Scientist: How can a nanobody grip a site made mostly of loops, where greasy side chains mingle with polar groups that need hydrogen-bond partners? The target is an ASCH domain-containing protein from Xanthomonadaceae.

Target sequence: MLDPVLRTCGDETGRRRRDNEPPLSPEPTMDQSPAPLLTFVNPQFHAGRNLSVRRGSRWHGVAQARLQLPPGVPEITVPLTTQLRHFNTLTAADLADEHDPSCRTPEGLLAVLQQIYPGFQADETVTLVHFQMD

Starting nanobody: QVQLVESGGGVVQPGRSLRLSCAASGFTDSIIAIGWYRQAPGKQRELVASILLKIGLTNYADSVKGRFTISRDNSKNTMYLQMNSLKPEDTAVYYCATTDLNEATDQFIHHWGQGTQVTVSS

Co-folded model of the target and the binder:
Amino acid sequence: MLDPVLRTCGDETGRRRRDNEPPLSPEPTMDQSPAPLLTFVNPQFHAGRNLSVRRGSRWHGVAQARLQLPPGVPEITVPLTTQLRHFNTLTAADLADEHDPSCRTPEGLLAVLQQIYPGFQADETVTLVHFQMD
Amino acid sequence: QVQLVESGGGVVQPGRSLRLSCAASGFTDSIIAIGWYRQAPGKQRELVASILLKIGLTNYADSVKGRFTISRDNSKNTMYLQMNSLKPEDTAVYYCATTDLNEATDQFIHHWGQGTQVTVSS
């Protein structure tokens, strides 16, 4: 498990446990799959709604994540709402929760994703990862 | 591996300028971004400025916009933070950082320098 990260334009864009087997008998179910760690290029979040756009489907259906914050700031666990999309279906309305104006358009976001994910193309599947910060 | 060394910190009066430097070595092709962070006494470390290396996109904390400028010299693997119109609230240890991506885990990984002290006081 790796330790990074942030939440500006890169938060929406611009970004490995133990084997989990079903219990065969009653044993203490450790809460043992800690929520996965969600990391960012710029790990700074604003109050309210945040969006991070991730390549592929890895994050889809993940119900909560530990947000990595800058060193010395304790992790927090937040619920996630996720949505699979083809990148080329995204509109500025879909991207409205991005702080950076250049990432609030599909064109700006594409440039950032291509910087982050080499070979990223606009017909790929992405996951919109939404979370709240208080 | 990645090694970052900050310099240029010091004690200055309000309204003056400083220029921080970050010398970097051991880069990999996976490095996405370089940035400056700061940590004031009793506060959490926060982003000051960053730049995405391939497209040159910069990001600044609101508290420093218009006063601070991030830049780099590609020929020397050196990044700079020009800090103008310094205020007492800019007093902090300033850290250079790089960001890369582990694509297998979709996790961003930061590497940090040891920091340089900036003190703004009269």
């Amino acid at each position: 498990m790796l330790d990074p990260v942030l939440r500006t334009c890169g938060d929406e864009t611009g970004r490995r446990r133990r084997d989990n087997e079903p219990p065969l008998s009653p044993e203490p179910t450790m809460d043992q799959s800690p929520a996965p760690l969600l990391t960012f290029v710029n790990p700074q979040f604003h109050a309210g709604r945040n969006l991070s756009v991730r390549r592929g489907s890895r994050w889809h259906g993940v119900a909560q994540a530990r947000l990595q914050l800058p060193p010395g700031v304790p992790e927090i666990t937040v619920p996630l709402t996720t949505q699979l999309r083809h990148f080329n279906t995204l509109t500025a309305a879909d991207l409205a929760d991005e702080h950076d104006p250049s990432c609030r358009t599909p064109e700006g976001l594409l440039a950032v994703l291509q910087q982050i994910y080499p070979g990223f193309q606009a017909d790929e599947t992405v996951t919109l990862v939404h979370f709240q910060m208080d | 591996q990645v090694q970052l060394v900050e310099s240029g910190g010091g004690v200055v009066q309000p309204g003056r300028s400083l220029r921080l430097s970050c010398a970097a070595s051991g880069f990999t092709d996976s490095i996405i971004a370089i940035g400056w962070y700061r940590q004031a006494p009793g506060k959490q470390r926060e982003l000051v400025a960053s730049i995405l290396l391939k497209i040159g996109l910069t990001n600044y904390a609101d508290s420093v916009k218009g006063r601070f400028t991030i830049s780099r010299d590609n020929s020397k693997n050196t990044m700079y933070l020009q800090m103008n119109s310094l205020k007492p609230e800019d007093t902090a240890v300033y850290y250079c950082a790089t960001t890369d991506l582990n694509e297998a885990t979709d996790q961003f990984i930061h590497h940090w320098g040891q920091g340089t002290q900036v003190t703004v006081s009269s």

Colleague: Every structure and change in binding here is predicted rather than measured. Numbering is sequential along each chain, not an antibody scheme. Initially, CDR1 and CDR2 meet a target helix around Q115, while CDR3 and the framework follow the target loop from T39 to P43.

Scientist: What about the binder edits S to D at position 30, in CDR1, and A to E at position 104, in CDR3?

Colleague: Predicted affinity is about the same, so the start remains the running best. Position 30 has no lasting contact either way. Position 104 bonds to target R58 through its backbone, which either residue can supply.

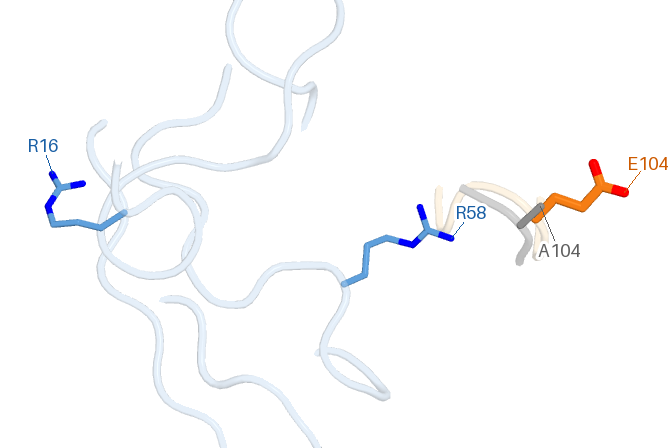
A to E at position 104, with the old side chain gray, the new one orange, and target R16 and R58 blue. The close-ups each come from a single predicted structure, whose polar contacts are dashed; some don't hold up in repeat predictions, and the text doesn't count them.

Scientist: And I to L at position 55, in CDR2, with N to D at position 102, in CDR3?

Colleague: The calculation favors the pair, which becomes the running best. The pose shifts, and position 55 rests against target Q115 instead of A111, keeping its backbone hydrogen bond to Q115. Position 102 loses a glancing touch with target L2. Neither edit can be credited alone.

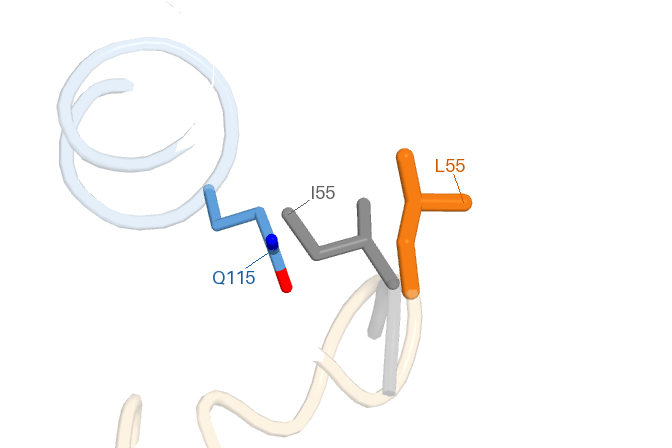
I to L at position 55 beside target Q115, with the old binder laid onto the new pose.

Scientist: What does L to Y at position 52, in CDR2, do?

Colleague: It is expected to enhance affinity and is carried forward. Leucine touched only target Q115. In a shifted pose, tyrosine also lies against target V41, D100 and V112, and hydrogen-bonds to N42 and D100. It plausibly suits this mixed patch by offering a ring to the valines and a hydroxyl to the polar groups.

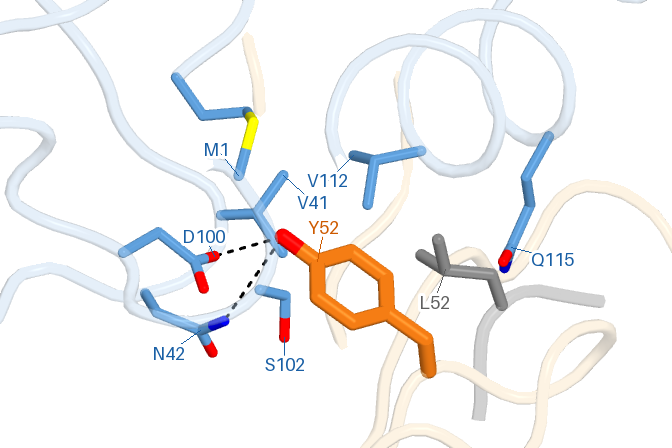
L to Y at position 52, with target V41, N42, D100, V112 and Q115.

Scientist: In CDR3, how about L to D at position 101 with H to Y at position 110?

Colleague: Predicted affinity decreases sharply, so neither is kept. Position 101 trades packing against target Y117 for a salt bridge with R7. Position 110 moves its hydrogen bond from the backbone of target V41 to that of F40, and touches P43 and Q68. The pose shifts, and the new contacts apparently fail to compensate, though either edit could be responsible.

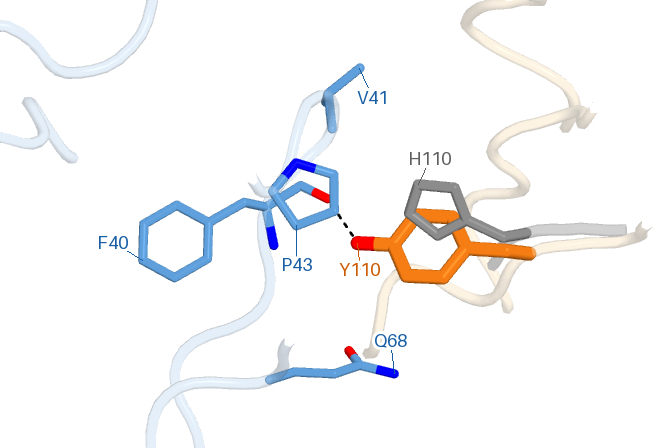
H to Y at position 110, with target F40, V41, P43 and Q68.

Scientist: Take Y to E at position 52 together with D to Y at position 106, in CDR3.

Colleague: That variant is far less likely to bind, by the model, and is dropped. It cannot be placed reliably on the target. Glutamate removes the ring and could repel target D100, but the edit at 106 may also contribute.

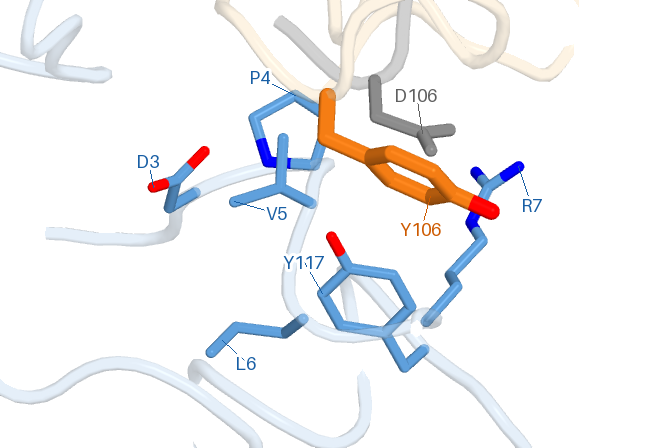
D to Y at position 106, laid onto the earlier pose, with target D3 through R7 and Y117.

Scientist: What about K to S at position 54, in CDR2?

Colleague: The modelled interaction is essentially unchanged, and lysine stays. Serine still touches target Q115, suggesting that the long, charged side chain is dispensable.

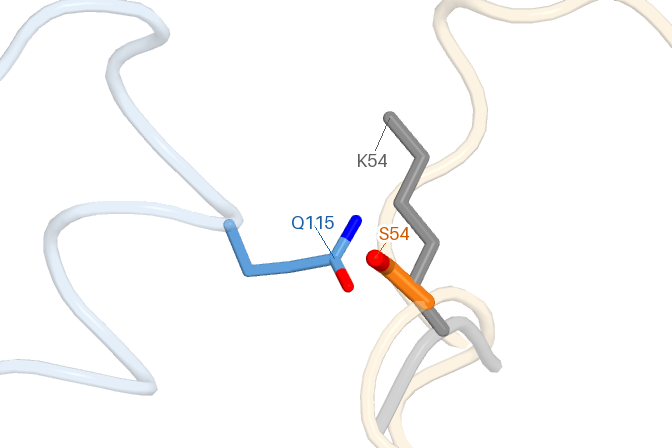
K to S at position 54 beside target Q115.

Scientist: And Y to P at position 52?

Colleague: The calculation strongly disfavors it, so tyrosine stays. The pose shifts, and proline retains only the contact with target Q115, losing the valine packing and the bonds to N42 and D100. Its rigid backbone may also distort CDR2.

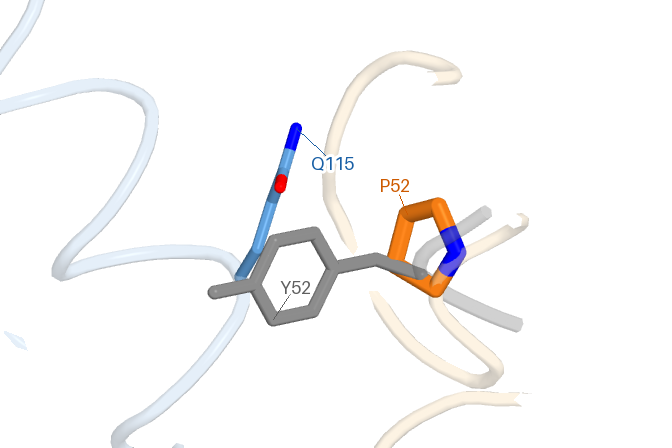
Y to P at position 52 beside target Q115, with the old binder laid onto the new pose.

Scientist: How does I to N at position 32, in CDR1, fare?

Colleague: Predicted affinity holds level, and the running best stands. Asparagine loses target V41 but keeps the packing on I116 and the backbone bond to Q115. Gains elsewhere, including binder L101 against target I116, may offset the loss.

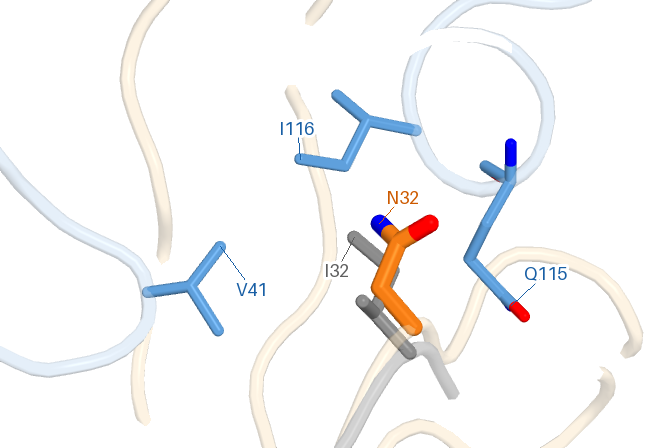
I to N at position 32, with target V41, Q115 and I116.

Scientist: What of E to Q at position 103, in CDR3?

Colleague: The calculation has no real preference, so glutamate remains. Although the pose shifts, neither residue engages the target consistently, which may explain why removing the charge matters little.

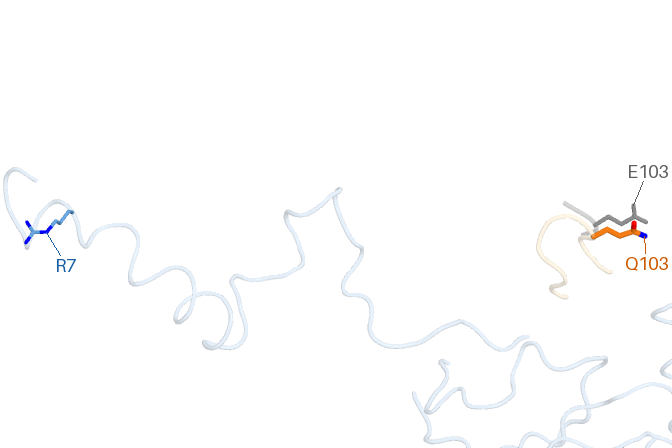
E to Q at position 103, with target R7.

Scientist: And D to M at position 106?

Colleague: It is expected to reduce affinity greatly and is discarded. No dependable pose emerges. The contacts don't explain this, since aspartate has no stable target partner in the running best. It might support the shape of CDR3 or provide longer-range attraction.

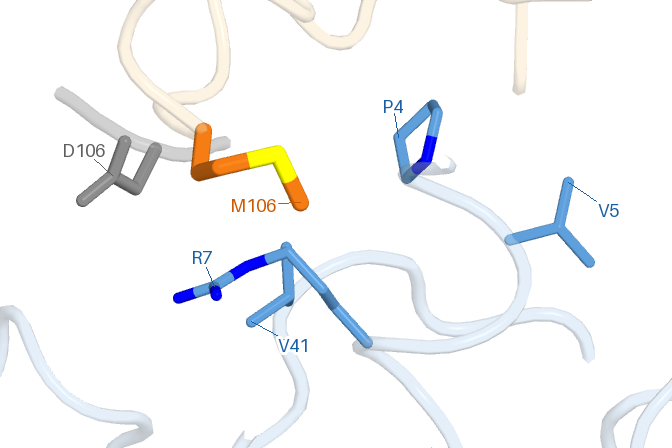
D to M at position 106, with target P4, V5, R7 and V41.

Scientist: What happens with Y to M at position 52?

Colleague: The modelled interaction gets weaker, and tyrosine is retained. In a shifted pose, methionine touches target V5 and Q115 but loses V41, V112 and the bonds to N42 and D100. Hydrophobic bulk alone seems insufficient here.

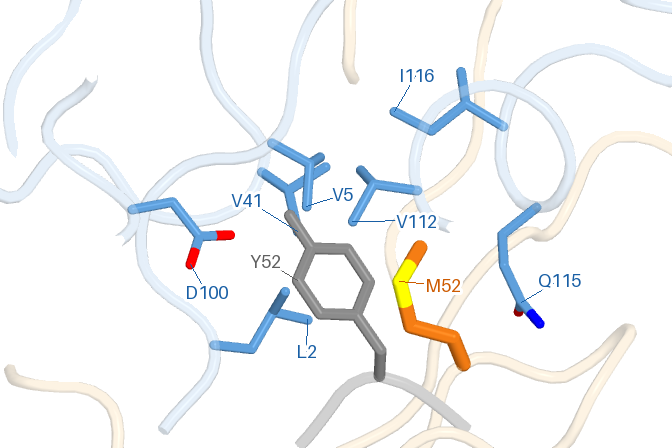
Y to M at position 52, with target V5, V41, D100, V112 and Q115.

Scientist: Consider D to R at position 106 with F to I at position 108, both in CDR3.

Colleague: By the model, binding becomes much less likely, so both are set aside. The variant has no trustworthy pose. Phenylalanine had nestled against target T39, F40, V41 and I116, a patch that isoleucine may fill poorly. The charge reversal at 106 could also account for the decline.

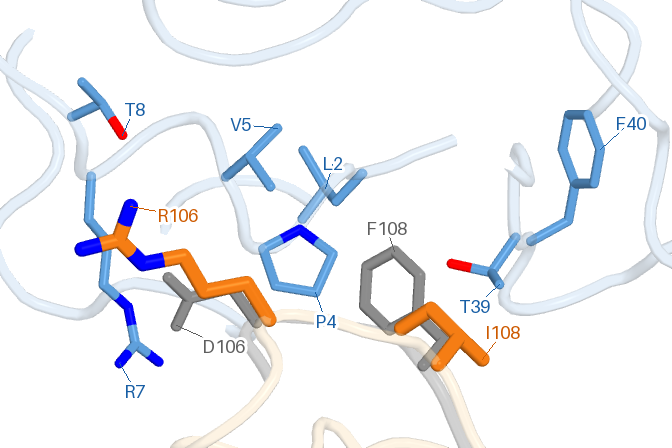
F to I at position 108 and D to R at position 106, laid onto the earlier pose, with target residues including R7, T39 and F40.

Scientist: How about I to W at position 32?

Colleague: Predicted affinity decreases steeply, and isoleucine stays. Tryptophan touches target Q115 and I116 but loses V41 and the backbone bond to Q115. Binder S50 also loses its bond to target N42. Since asparagine is tolerated, excess bulk is the likelier problem.

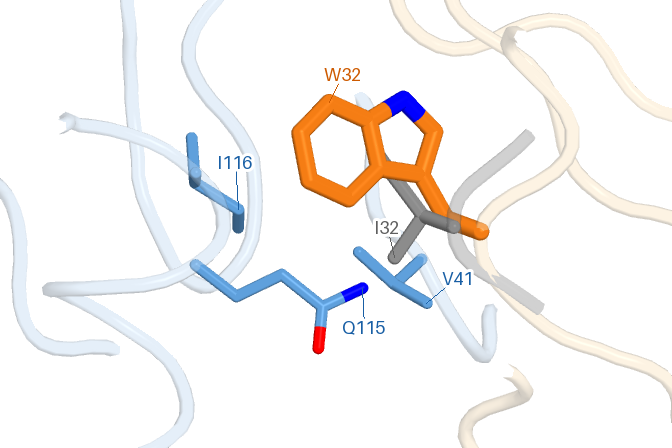
I to W at position 32, with target V41, Q115 and I116.

Scientist: And D to N at position 106 with H to A at position 110?

Colleague: The pair is heavily disfavored by the calculation and is not kept. Its placement is uncertain. Asparagine removes a charge while roughly preserving shape, and alanine lacks the side chain that bonded to the backbone of target V41. Their effects cannot be separated.

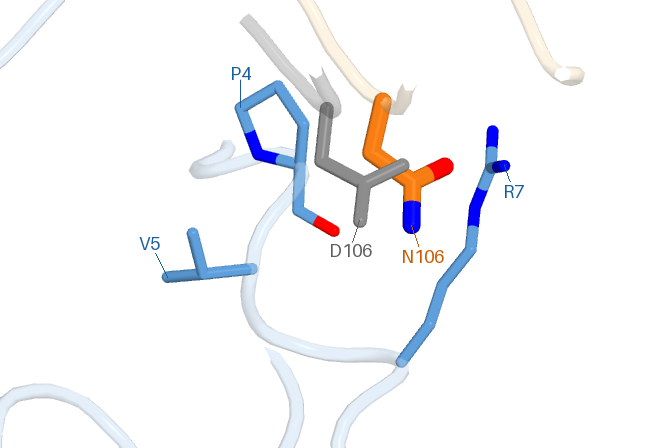
D to N at position 106, laid onto the earlier pose, with target P4, V5 and R7.

Scientist: What does K to Q at position 54 do?

Colleague: Expected affinity hardly moves, leaving lysine in place. Glutamine keeps the contact with target Q115 and adds a backbone bond to it. As with serine, side-chain identity seems unimportant.

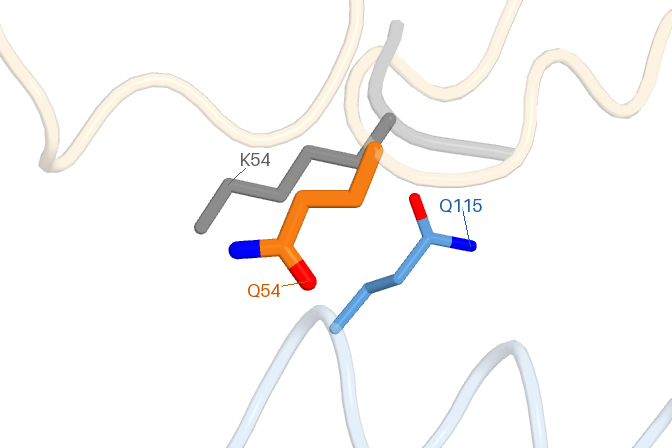
K to Q at position 54 beside target Q115.

Scientist: And L to I at position 55?

Colleague: The modelled interaction gets stronger, making this the running best. Both residues lie against target A111, V112 and Q115, but isoleucine adds a backbone hydrogen bond to Q115. Its branching near the backbone may position the loop better. This restores the starting residue, now in the company of binder Y52 and D102.

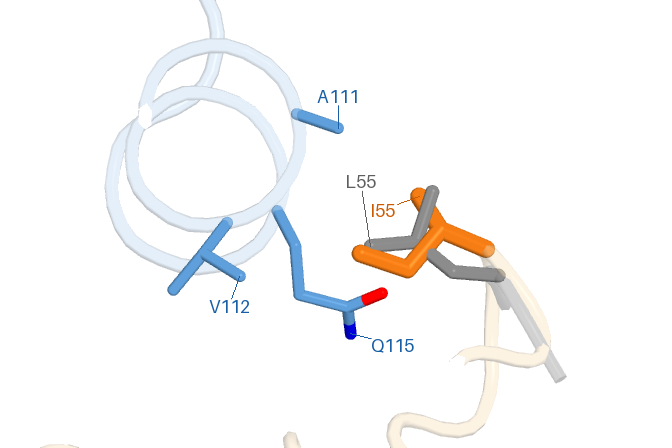
L to I at position 55, with target A111, V112 and Q115.

Scientist: What about L to T at position 57, in CDR2?

Colleague: Binding is about as likely as before, by the model, and leucine stays. Both residues touch target S102, a small polar neighbor that apparently needs no large hydrophobic partner.

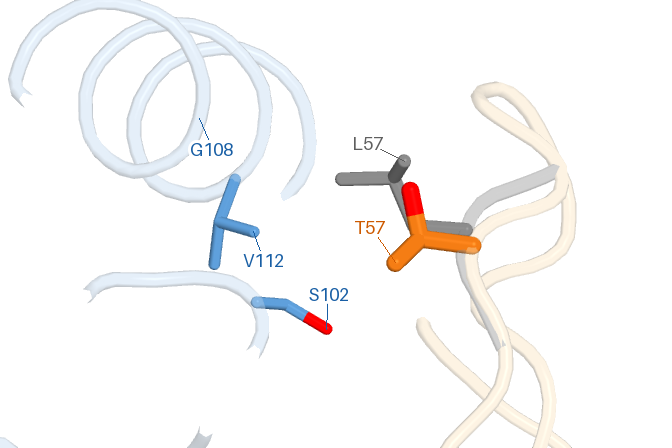
L to T at position 57, with target S102, G108 and V112.

Scientist: And Q to S at position 107, in CDR3?

Colleague: Predicted affinity is much the same, so glutamine remains. Serine keeps the contact with target T39 but loses the bond to the backbone of L37, suggesting that this bond contributes little.

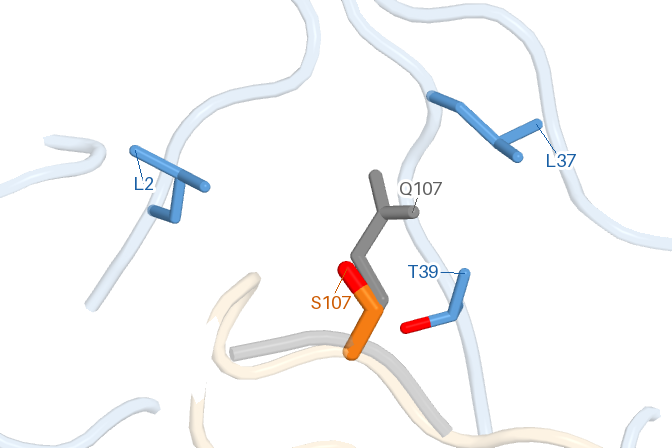
Q to S at position 107, with target L2, L37 and T39.

Scientist: Which design comes out best overall?

Colleague: The one carrying L to Y at position 52 and N to D at position 102, with isoleucine restored at 55. Its predicted affinity is far above the start's, and its interface is modelled with confidence. Only the tyrosine's benefit is isolated among the two differences, as D102 is never tested alone.

Final sequence: QVQLVESGGGVVQPGRSLRLSCAASGFTDSIIAIGWYRQAPGKQRELVASIYLKIGLTNYADSVKGRFTISRDNSKNTMYLQMNSLKPEDTAVYYCATTDLDEATDQFIHHWGQGTQVTVSS

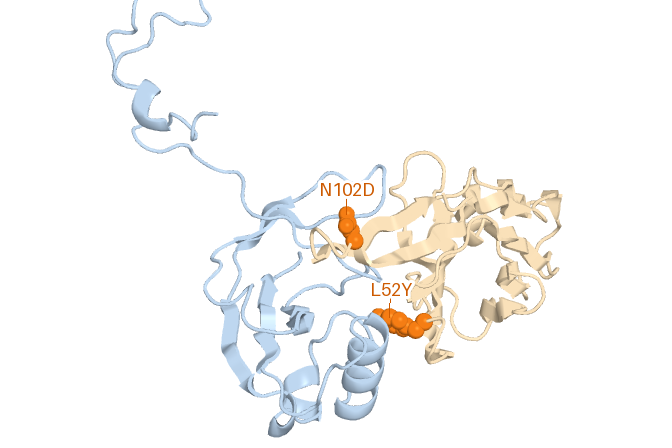
The whole final complex, with the target pale blue, the binder pale orange, and side chains that differ from the start as orange spheres.

Scientist: So what does this target want from a binder?

Colleague: The predictions favor tyrosine at 52, packing against target V41 and V112 while bonding to N42 and D100. Alongside it, they favor isoleucine at 55 and a modestly sized residue at 32, both offering backbone bonds to target Q115.

In CDR3, they favor keeping aspartate at 106, which in the final model forms a salt bridge with target R58 and a hydrogen bond to Y117. Binder L101 and F108 supply hydrophobic packing, and H110 bonds to the backbone of target V41, though these three are only edited in pairs. Binder positions 30, 54, 57, 103, 104 and 107 tolerate the substitutions tried. The predictions argue against a bulky ring at 32, losing the tyrosine at 52, or replacing the aspartate at 106, even when it looks idle.